# Reshaping a Three-Helix Minibinder Against a Thioredoxin-Like Protein

The target is a thioredoxin-like fold domain-containing protein from Rhodobacterales.

Target sequence: MTRHIFPALMLWAMTAVATPALADPRLVMVEQPGCVYCARWDAEIAPIYPKTAEGRFAPLLRADLRADPPDGIIYDRPVSFTPTFVLIDDGHELARIEGYPGDNFFWSLLEQMLRDHTGFEPAPS

Starting binder sequence: DDDEFERMRELFEKVERRLLREFLAKLDEATEEDIEKLRSSFEDAAEYFAQLVFDIGDLSPRRKKRYEKFAKLFLRKSDEFAKELRRLRAAAQ

Co-folded model of the target and the binder:
Amino acid sequence: MTRHIFPALMLWAMTAVATPALADPRLVMVEQPGCVYCARWDAEIAPIYPKTAEGRFAPLLRADLRADPPDGIIYDRPVSFTPTFVLIDDGHELARIEGYPGDNFFWSLLEQMLRDHTGFEPAPS
Amino acid sequence: DDDEFERMRELFEKVERRLLREFLAKLDEATEEDIEKLRSSFEDAAEYFAQLVFDIGDLSPRRKKRYEKFAKLFLRKSDEFAKELRRLRAAAQ
């Protein structure tokens, strides 16, 4: 009775690389309670952000202004007001958008930042 | 940093032209809500540049003046565009 119970585990271990689950880069939204423009972003952008090419390329991560940066993330300089959107790759800041200029202008700022600092390719216009 | 302002100015002016072009393409169907949305978008842009002056602590006096001037420009555009768009829509029915 020589039933080897783990032949499939060898193959599964080679495929269990979970490194692609966390998208790099990330967009960190630094926020705080009572922030009016944060609330506007939440109403106007947040519902659609994960469905966009930008949002899939740089998934949202929320941070509090008064807390240390999320684990593994380093800002180039302190964040001083909210909302601030910090583009992170490999844990380090590439660029930031300070403030929220409304939905019609925000997407163009974001696309420019992604194109300037990453390999992001926007959809054809 | 003068380069950063010029890039932002060019980007915002590009968005402005696109929004106006899209509105005019649908002028026959335009509502007062559509006009107000354009007006408020330009007002939002004006407030954004005004806020940058207050919140970014290391702007030189020259850069502060340029951002303030651009904020005032967008605020004026907000009012002027709303008036002109209402006039054009009334003429088109």

Every structure and every verdict on binding here is computed, not measured in a laboratory.

## Helix 2 and the loop after it

Trial 1 made the edit Y48K, in helix 2 of the binder. It was strongly disfavored by the calculation, and the starting design remained the current lead. In that design the binder's Tyr48 lay against the target's Gly99, Tyr100 and Pro101 and hydrogen-bonded to the backbone of the target's Glu98. With Lys48 the model gave no reliable placement, so there are no new contacts to compare. A likely reason is that lysine swaps an aromatic ring for a flexible, charged chain on a surface that had been covered by the ring.

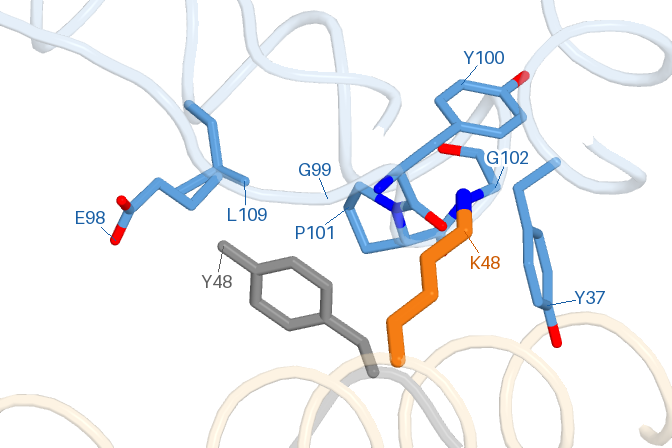
Close-up of Y48K, with the old side chain in gray, the new one in orange and the target's Tyr37, Glu98, Gly99, Tyr100, Pro101, Gly102 and Leu109 in blue. Throughout, dashed lines are the polar contacts of just the one model drawn; the text goes by what most predictions agree on, which may be fewer bonds.

Trial 2 made the edit D55F, near the end of the binder's helix 2. Computed binding went up, and D55F was carried forward into a new current lead. Both the old Asp55 and the new Phe55 rest against the target's Phe81, so the partner did not change, only the character of the contact. Phenylalanine is nonpolar and aromatic where aspartate is charged, which probably makes it the better neighbor for another phenylalanine.

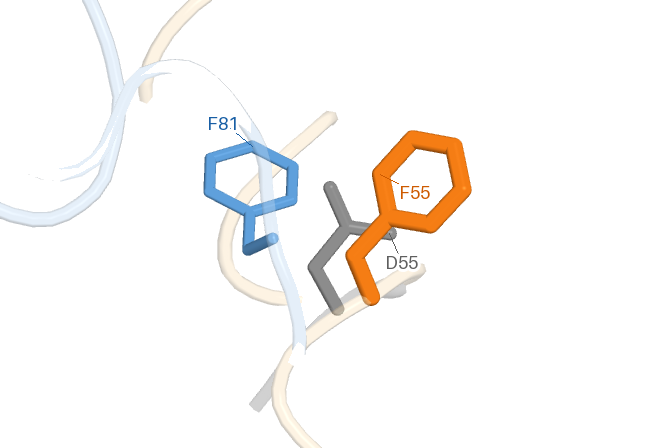
Close-up of D55F beside the target's Phe81.

Trial 3 combined R18V in helix 1, Q51W in helix 2 and I56Y in the loop that follows helix 2. The combination was disfavored by the calculation, and the current lead stayed in place. Arg18 had only brushed the target's Asn104 and Ser108, and Val18 made no lasting contact. Gln51 had rested on Tyr37 and Phe81, whereas Trp51 merely grazed Gly99. Tyr56 exchanged Ile56's packing against Glu98 for a hydrogen bond to the same residue. Away from the edits, the binder's Leu11 lost Ser108 and Leu109, and its Leu52 lost Glu98. The new hydrogen bond apparently did not repay that lost packing, though the three edits cannot be judged separately.

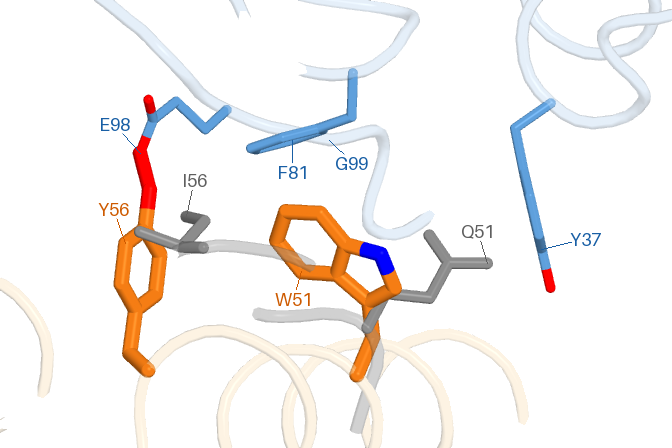
Close-up of Q51W and I56Y with the target's Tyr37, Phe81, Glu98 and Gly99.

## Helix 1 and helix 2 around the target's Phe105

Trial 4 made the edit L11M, in the binder's helix 1. It is expected to hurt binding badly, and Leu11 was kept. Leu11 had nestled against three residues of one target helix, Ser108, Leu109 and Gln112; Met11 held on to Leu109 alone. The binder's Ile56, far along the chain, also lost its contact with Glu98. Both side chains are nonpolar, so greasiness is not the issue. The difference in shape may be, but the contacts do not fully account for so large a drop.

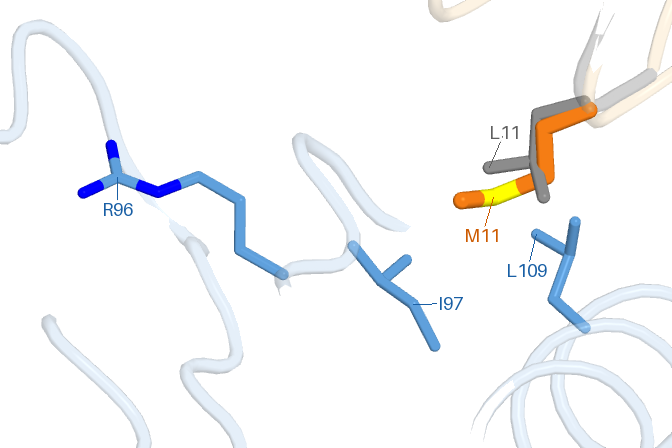
Close-up of L11M with the target's Arg96, Ile97 and Leu109.

Trial 5 combined V15H in helix 1 with F42W and F55A in helix 2. Computed binding went down sharply, and none of the three was kept. His15 actually gained partners: Val15 had touched only Phe105, while histidine lay against Asn104, Phe105 and Ser108 and hydrogen-bonded to Ser108. Trp42, however, lost Phe42's hold on Phe105, and the smaller Ala55 still met Phe81. The binder's Leu19, Ile56 and Phe74 lost contacts with Asn104, Glu98 and Phe105 respectively. The gains at position 15 evidently did not offset the rest, but the blame cannot be divided among the edits.

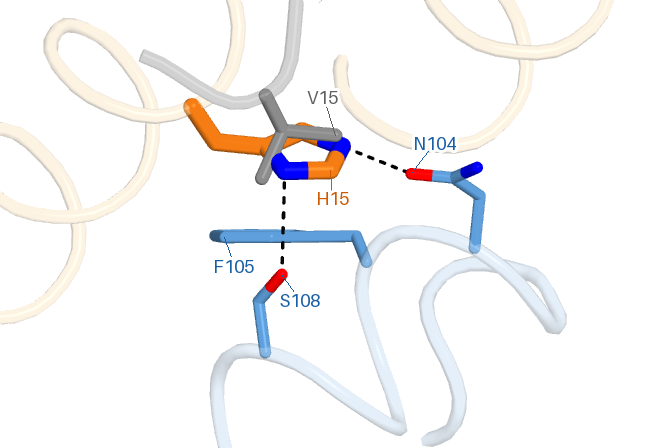
Close-up of V15H with the target's Asn104, Phe105 and Ser108.

Trial 6 combined R7H and E16R in helix 1 with A45M in helix 2. The calculation came out heavily against the set, so the lead did not change. His7 gave up Arg7's salt bridge with the target's Asp116 and only skimmed Gln112. Glu16 had brushed Phe105, and Arg16 reached nothing steadily. Met45 stayed on Phe105, as Ala45 had. New contacts formed elsewhere: Lys14 paired with Glu111, Arg18 hydrogen-bonded to the backbone of Asn104, and Ser41 came to rest on Asn104. Yet Phe12 lost both Pro101 and Phe105, and Leu11 lost Gln112. Perhaps the bulkier Met45 crowded Phe12 off Phe105, but the edits came together and this remains a guess.

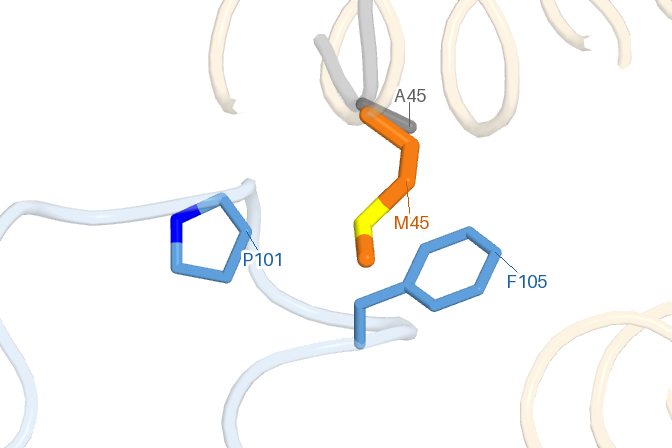
Close-up of A45M with the target's Pro101 and Phe105.

Trial 7 combined R7Y and R18Y in helix 1 with F42L in helix 2. This set, too, was strongly disfavored by the calculation, and the lead carried on unaltered. Before the edits, Arg7 paired with Asp116, Arg18 lightly met Asn104 and Ser108, and Phe42 lay on Phe105. Afterwards the model could not place the binder dependably, so the fate of each contact is unknown. Leu42 is nonpolar but lacks the aromatic ring that had faced Phe105, which may have mattered; the trial cannot separate that from the two new tyrosines.

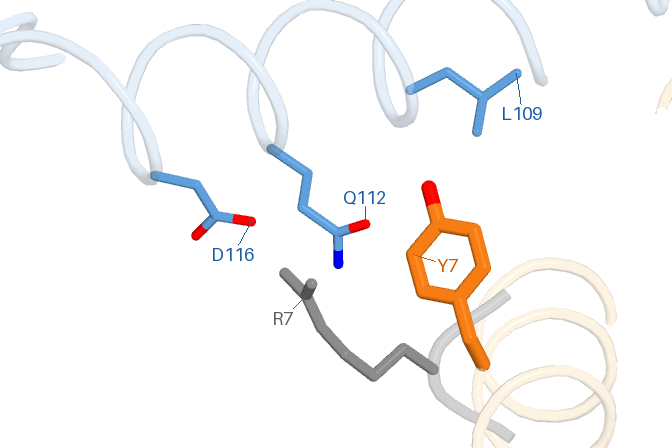
Close-up of R7Y with the target's Leu109, Gln112 and Asp116.

Trial 8 combined E6R and R7S in helix 1 with E47N in helix 2. Together they are expected to help, and all three joined D55F in the new current lead. Position 6 made no steady contact before or after. Ser7 gave up the salt bridge with Asp116. Glu47 had only skimmed the target's Tyr37, while Asn47 formed a hydrogen bond with it. Tyr48 lost its hydrogen bond to the backbone of Glu98. Asparagine is polar without carrying a charge, which may suit Tyr37, but the gain belongs to the group and cannot be pinned on one member.

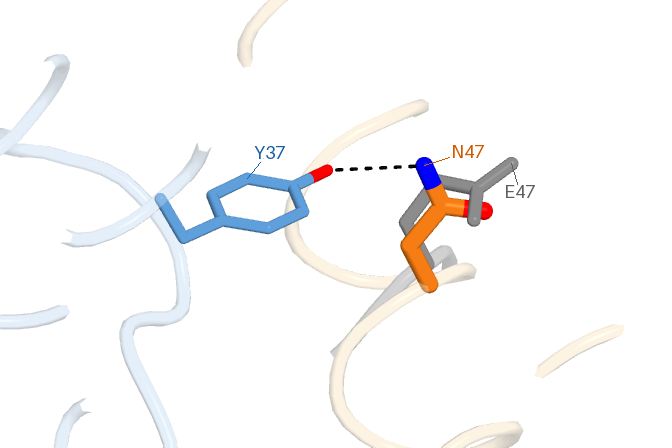
Close-up of E47N with the target's Tyr37.

## Around the rim of the contact

Trial 9 made the edit S41F, in helix 2. It was strongly disfavored by the calculation, and Ser41 stayed. Serine had hydrogen-bonded to the target's Asn104; Phe41 simply lay against it. There were gains, as Leu11 reached Phe105 and Tyr48 recovered its hydrogen bond to the backbone of Glu98. Against these, Phe12 lost Pro101 and Leu109, and Leu19 lost Phe105. The likely reason is size: a large ring where a small polar side chain had fitted may have disturbed its neighbors.

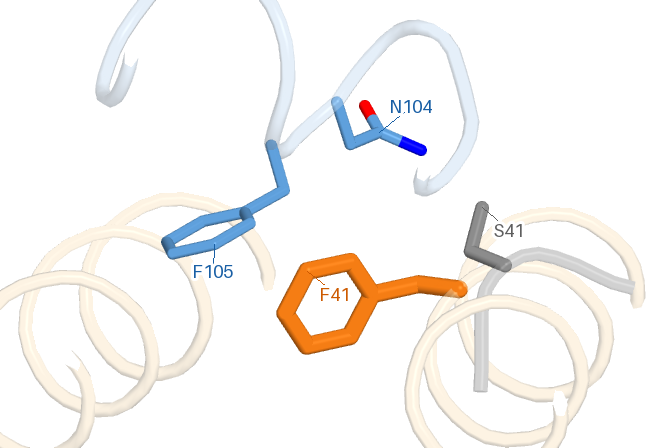
Close-up of S41F with the target's Asn104 and Phe105.

Trial 10 combined Y48W and Q51R in helix 2 with R89L in helix 3. Computed binding went down, and the lead was retained. Trp48 kept Tyr48's contacts with Gly99, Pro101 and Leu109, added Tyr100, and hydrogen-bonded to the backbone of Glu98. Arg51 settled on Tyr37, which Gln51 had only grazed along with Phe81. Position 89 had no steady contact either way. Meanwhile Asn47 lost its hydrogen bond to Tyr37, and Leu19 lost Phe105. Arg51 may have competed with Asn47 for Tyr37, though the trial does not isolate it.

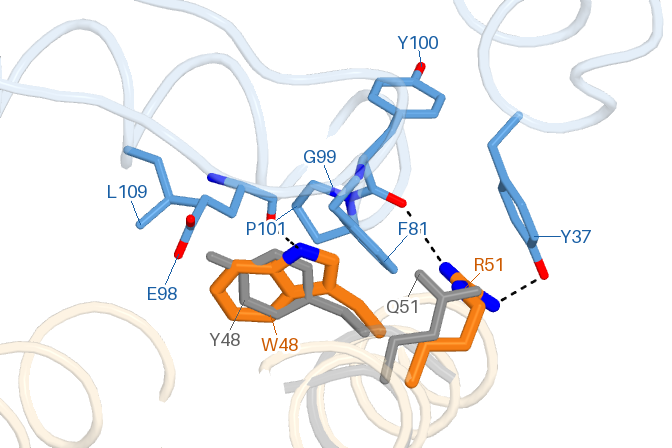
Close-up of Y48W and Q51R with the target's Tyr37, Phe81, Glu98, Gly99, Tyr100, Pro101 and Leu109.

Trial 11 made the edit S7R, returning helix 1 to its original residue at that position. Predicted binding was essentially unchanged, so Ser7 stayed in the lead. Ser7 made no steady contact, and the restored Arg7 only brushed Gln112 and Asp116 without rebuilding its salt bridge. A loose charge pair at the edge probably adds little here. The result also suggests that R7S was not what lifted the earlier group of three.

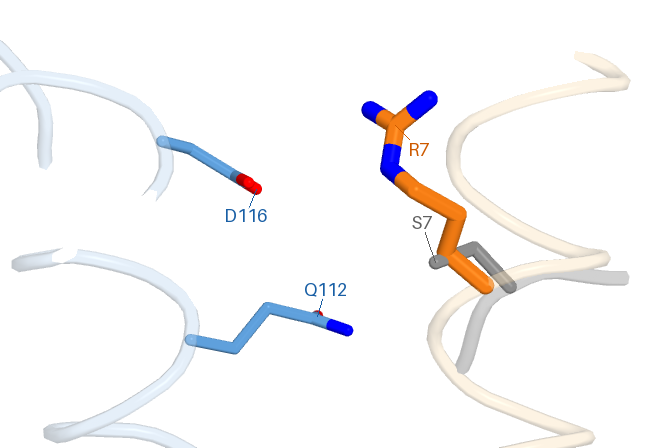
Close-up of S7R with the target's Gln112 and Asp116.

Trial 12 combined L11Y and R18L in helix 1 with D44A in helix 2. The set is expected to hurt badly, and nothing from it was kept. In the lead, Leu11 sat on Ser108, Leu109 and Gln112, Arg18 lightly met Asn104, and Asp44 formed a salt bridge with the target's Arg40 while resting on Gly102. The edited binder had no trustworthy placement. Alanine cannot supply the negative charge that paired with Arg40, which is one plausible cause, but Tyr11 and Leu18 changed at the same time.

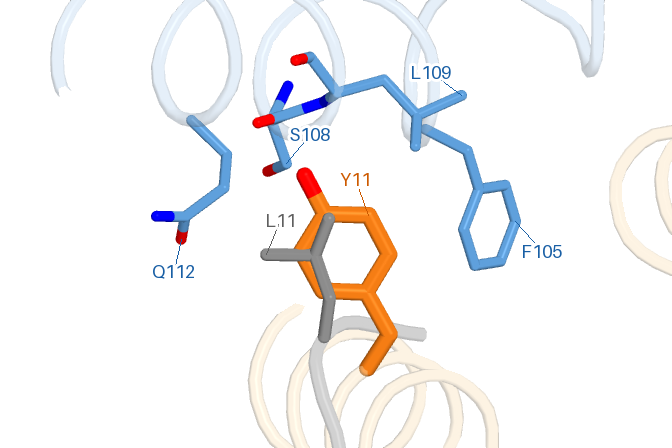
Close-up of L11Y with the target's Phe105, Ser108, Leu109 and Gln112.

Trial 13 made the edit L19F, in helix 1. Computed binding fell steeply, and Leu19 was retained. Leucine had touched both Asn104 and Phe105; Phe19 kept only Asn104. The effects spread: Phe12 lost Pro101, Asn47 lost its hydrogen bond to Tyr37, and Tyr48 lost Leu109. The larger ring probably did not fit the space leucine had filled, and the rest of the interface seems to have paid for it.

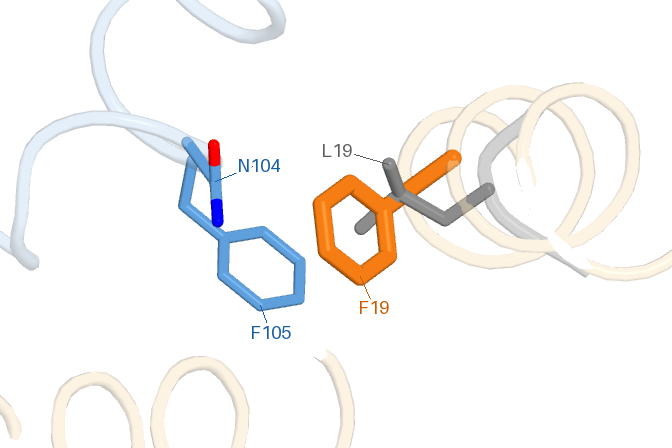
Close-up of L19F with the target's Asn104 and Phe105.

## Phe12 and its neighbors

Trial 14 made the edit F12I, in helix 1. It was strongly disfavored by the calculation, leaving Phe12 in the lead. Phe12 had touched three target residues, Pro101, Phe105 and Leu109. With Ile12 the model offered no dependable placement. Isoleucine is also nonpolar, so the inference is that the size or aromatic character of phenylalanine matters here.

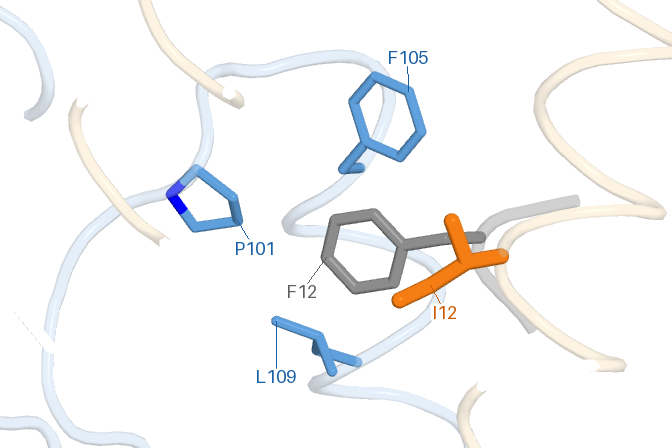
Close-up of F12I with the target's Pro101, Phe105 and Leu109.

Trial 15 combined F12Y in helix 1 with A45S and L52I in helix 2. The calculation put it far below the lead, which stood. The binder shifted on the target. Tyr12 kept Phe105 and Leu109 but lost Pro101, Ser45 only skimmed Phe105, and Ile52 brushed Phe81 instead of Glu98. Glu4 gained a salt bridge with the target's Arg77 but also came near Glu98, which has the same charge. Leu19 and Ser41 lost Asn104, and Asp44 lost its salt bridge with Arg40. The added polarity at positions 12 and 45 may have weakened a nonpolar patch, but no single edit can be blamed.

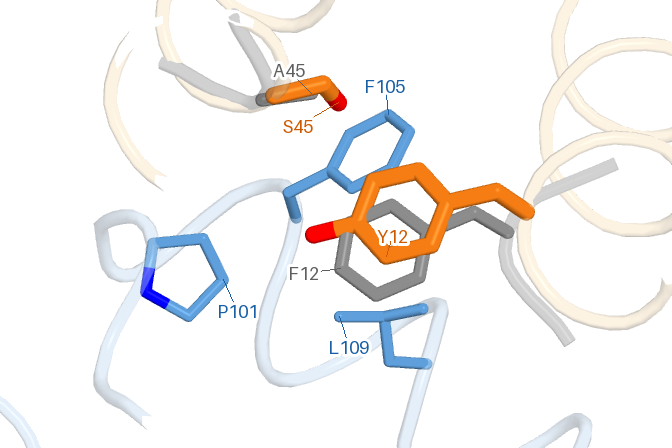
Close-up of F12Y and A45S with the target's Pro101, Phe105 and Leu109.

Trial 16 combined F12I with K37E in helix 2 and I56R in the loop. Computed binding went down by a wide margin, and the lead held. Ile12 only grazed Phe105. Lys37 had lightly met Asp103 and Asn104, while Glu37 met just Asn104. Arg56 formed a salt bridge with Glu98, replacing Ile56's packing on Phe81 and Glu98. Asn47 lost its hydrogen bond to Tyr37. The new charge pair apparently could not make up for the losses, and F12I had already fared badly alone.

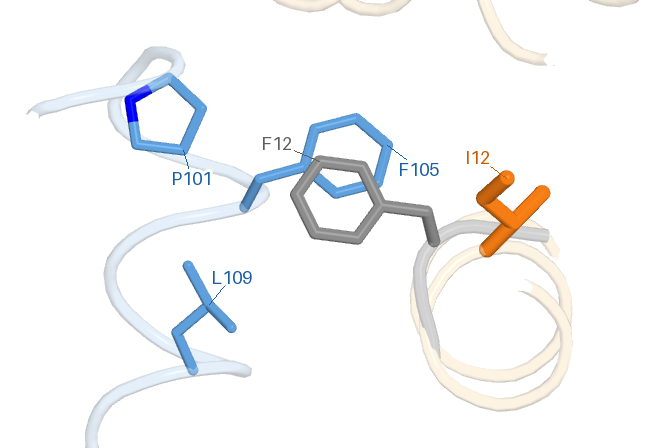
Close-up of F12I with the target's Pro101, Phe105 and Leu109.

Trial 17 combined F12Q and V15A in helix 1 with Q51L in helix 2. It was strongly disfavored by the calculation, and the lead was left as it stood. Phe12 had covered Pro101, Phe105 and Leu109, Val15 had lain on Phe105, and Gln51 had brushed Tyr37 and Phe81. No reliable placement emerged for the edited binder. Gln12 is polar and Ala15 is small, so less nonpolar surface was available to the target's Phe105, a plausible but unisolated cause.

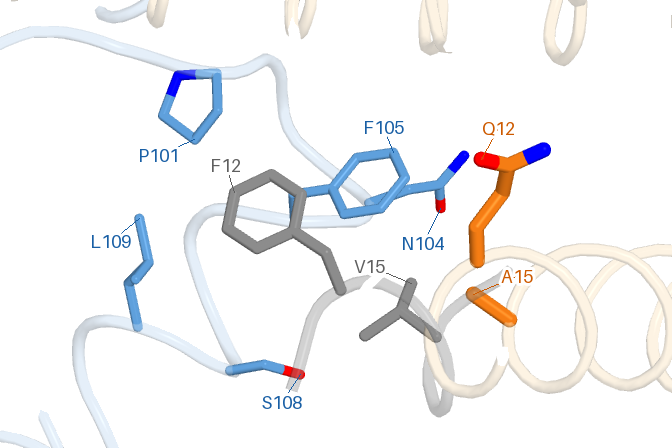
Close-up of F12Q and V15A with the target's Pro101, Asn104, Phe105, Ser108 and Leu109.

## The final design

The best design overall is the lead from trial 8, carrying D55F, E6R, R7S and E47N. Its computed binding is far better than the starting design's.

Final binder sequence: DDDEFRSMRELFEKVERRLLREFLAKLDEATEEDIEKLRSSFEDAANYFAQLVFFIGDLSPRRKKRYEKFAKLFLRKSDEFAKELRRLRAAAQ

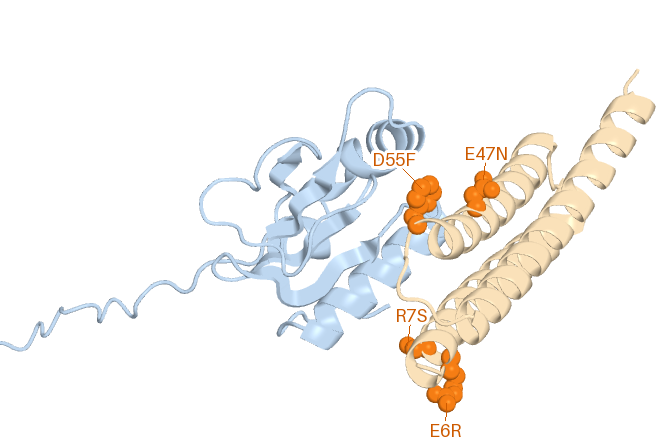
The whole final complex, with the target in pale blue, the binder in pale orange and the side chains that differ from the start as orange spheres.

## What this target wants from a binder

The predictions favor a nonpolar core built around the target's Phe105, Leu109 and Pro101. Phe12 is central: isoleucine failed there alone, and tyrosine and glutamine appeared only in groups that fared badly. Leu11 and Leu19 also look demanding, since methionine at 11 and phenylalanine at 19 were each strongly disfavored on their own. Val15, Phe42 and Ala45 support the same core, but their replacements were tested only in company, so the case for them is weaker.

At position 48 an aromatic residue is favored over lysine, and tyrosine is the safest choice; tryptophan was tried only within a losing group. Position 55 wants a nonpolar aromatic to meet Phe81.

Polar contacts help at particular places. A small serine at 41 suits Asn104 better than a bulky phenylalanine. Asp44 offers a charge to Arg40, and Asn47 a hydrogen bond to Tyr37, though neither was tested alone. Position 7 can be serine or arginine with little predicted difference.

What to avoid is charge in place of the ring at 48, and extra bulk at 19 or 41. New contacts are no guarantee either: several edits gained a hydrogen bond or salt bridge while the design as a whole was predicted to bind less well.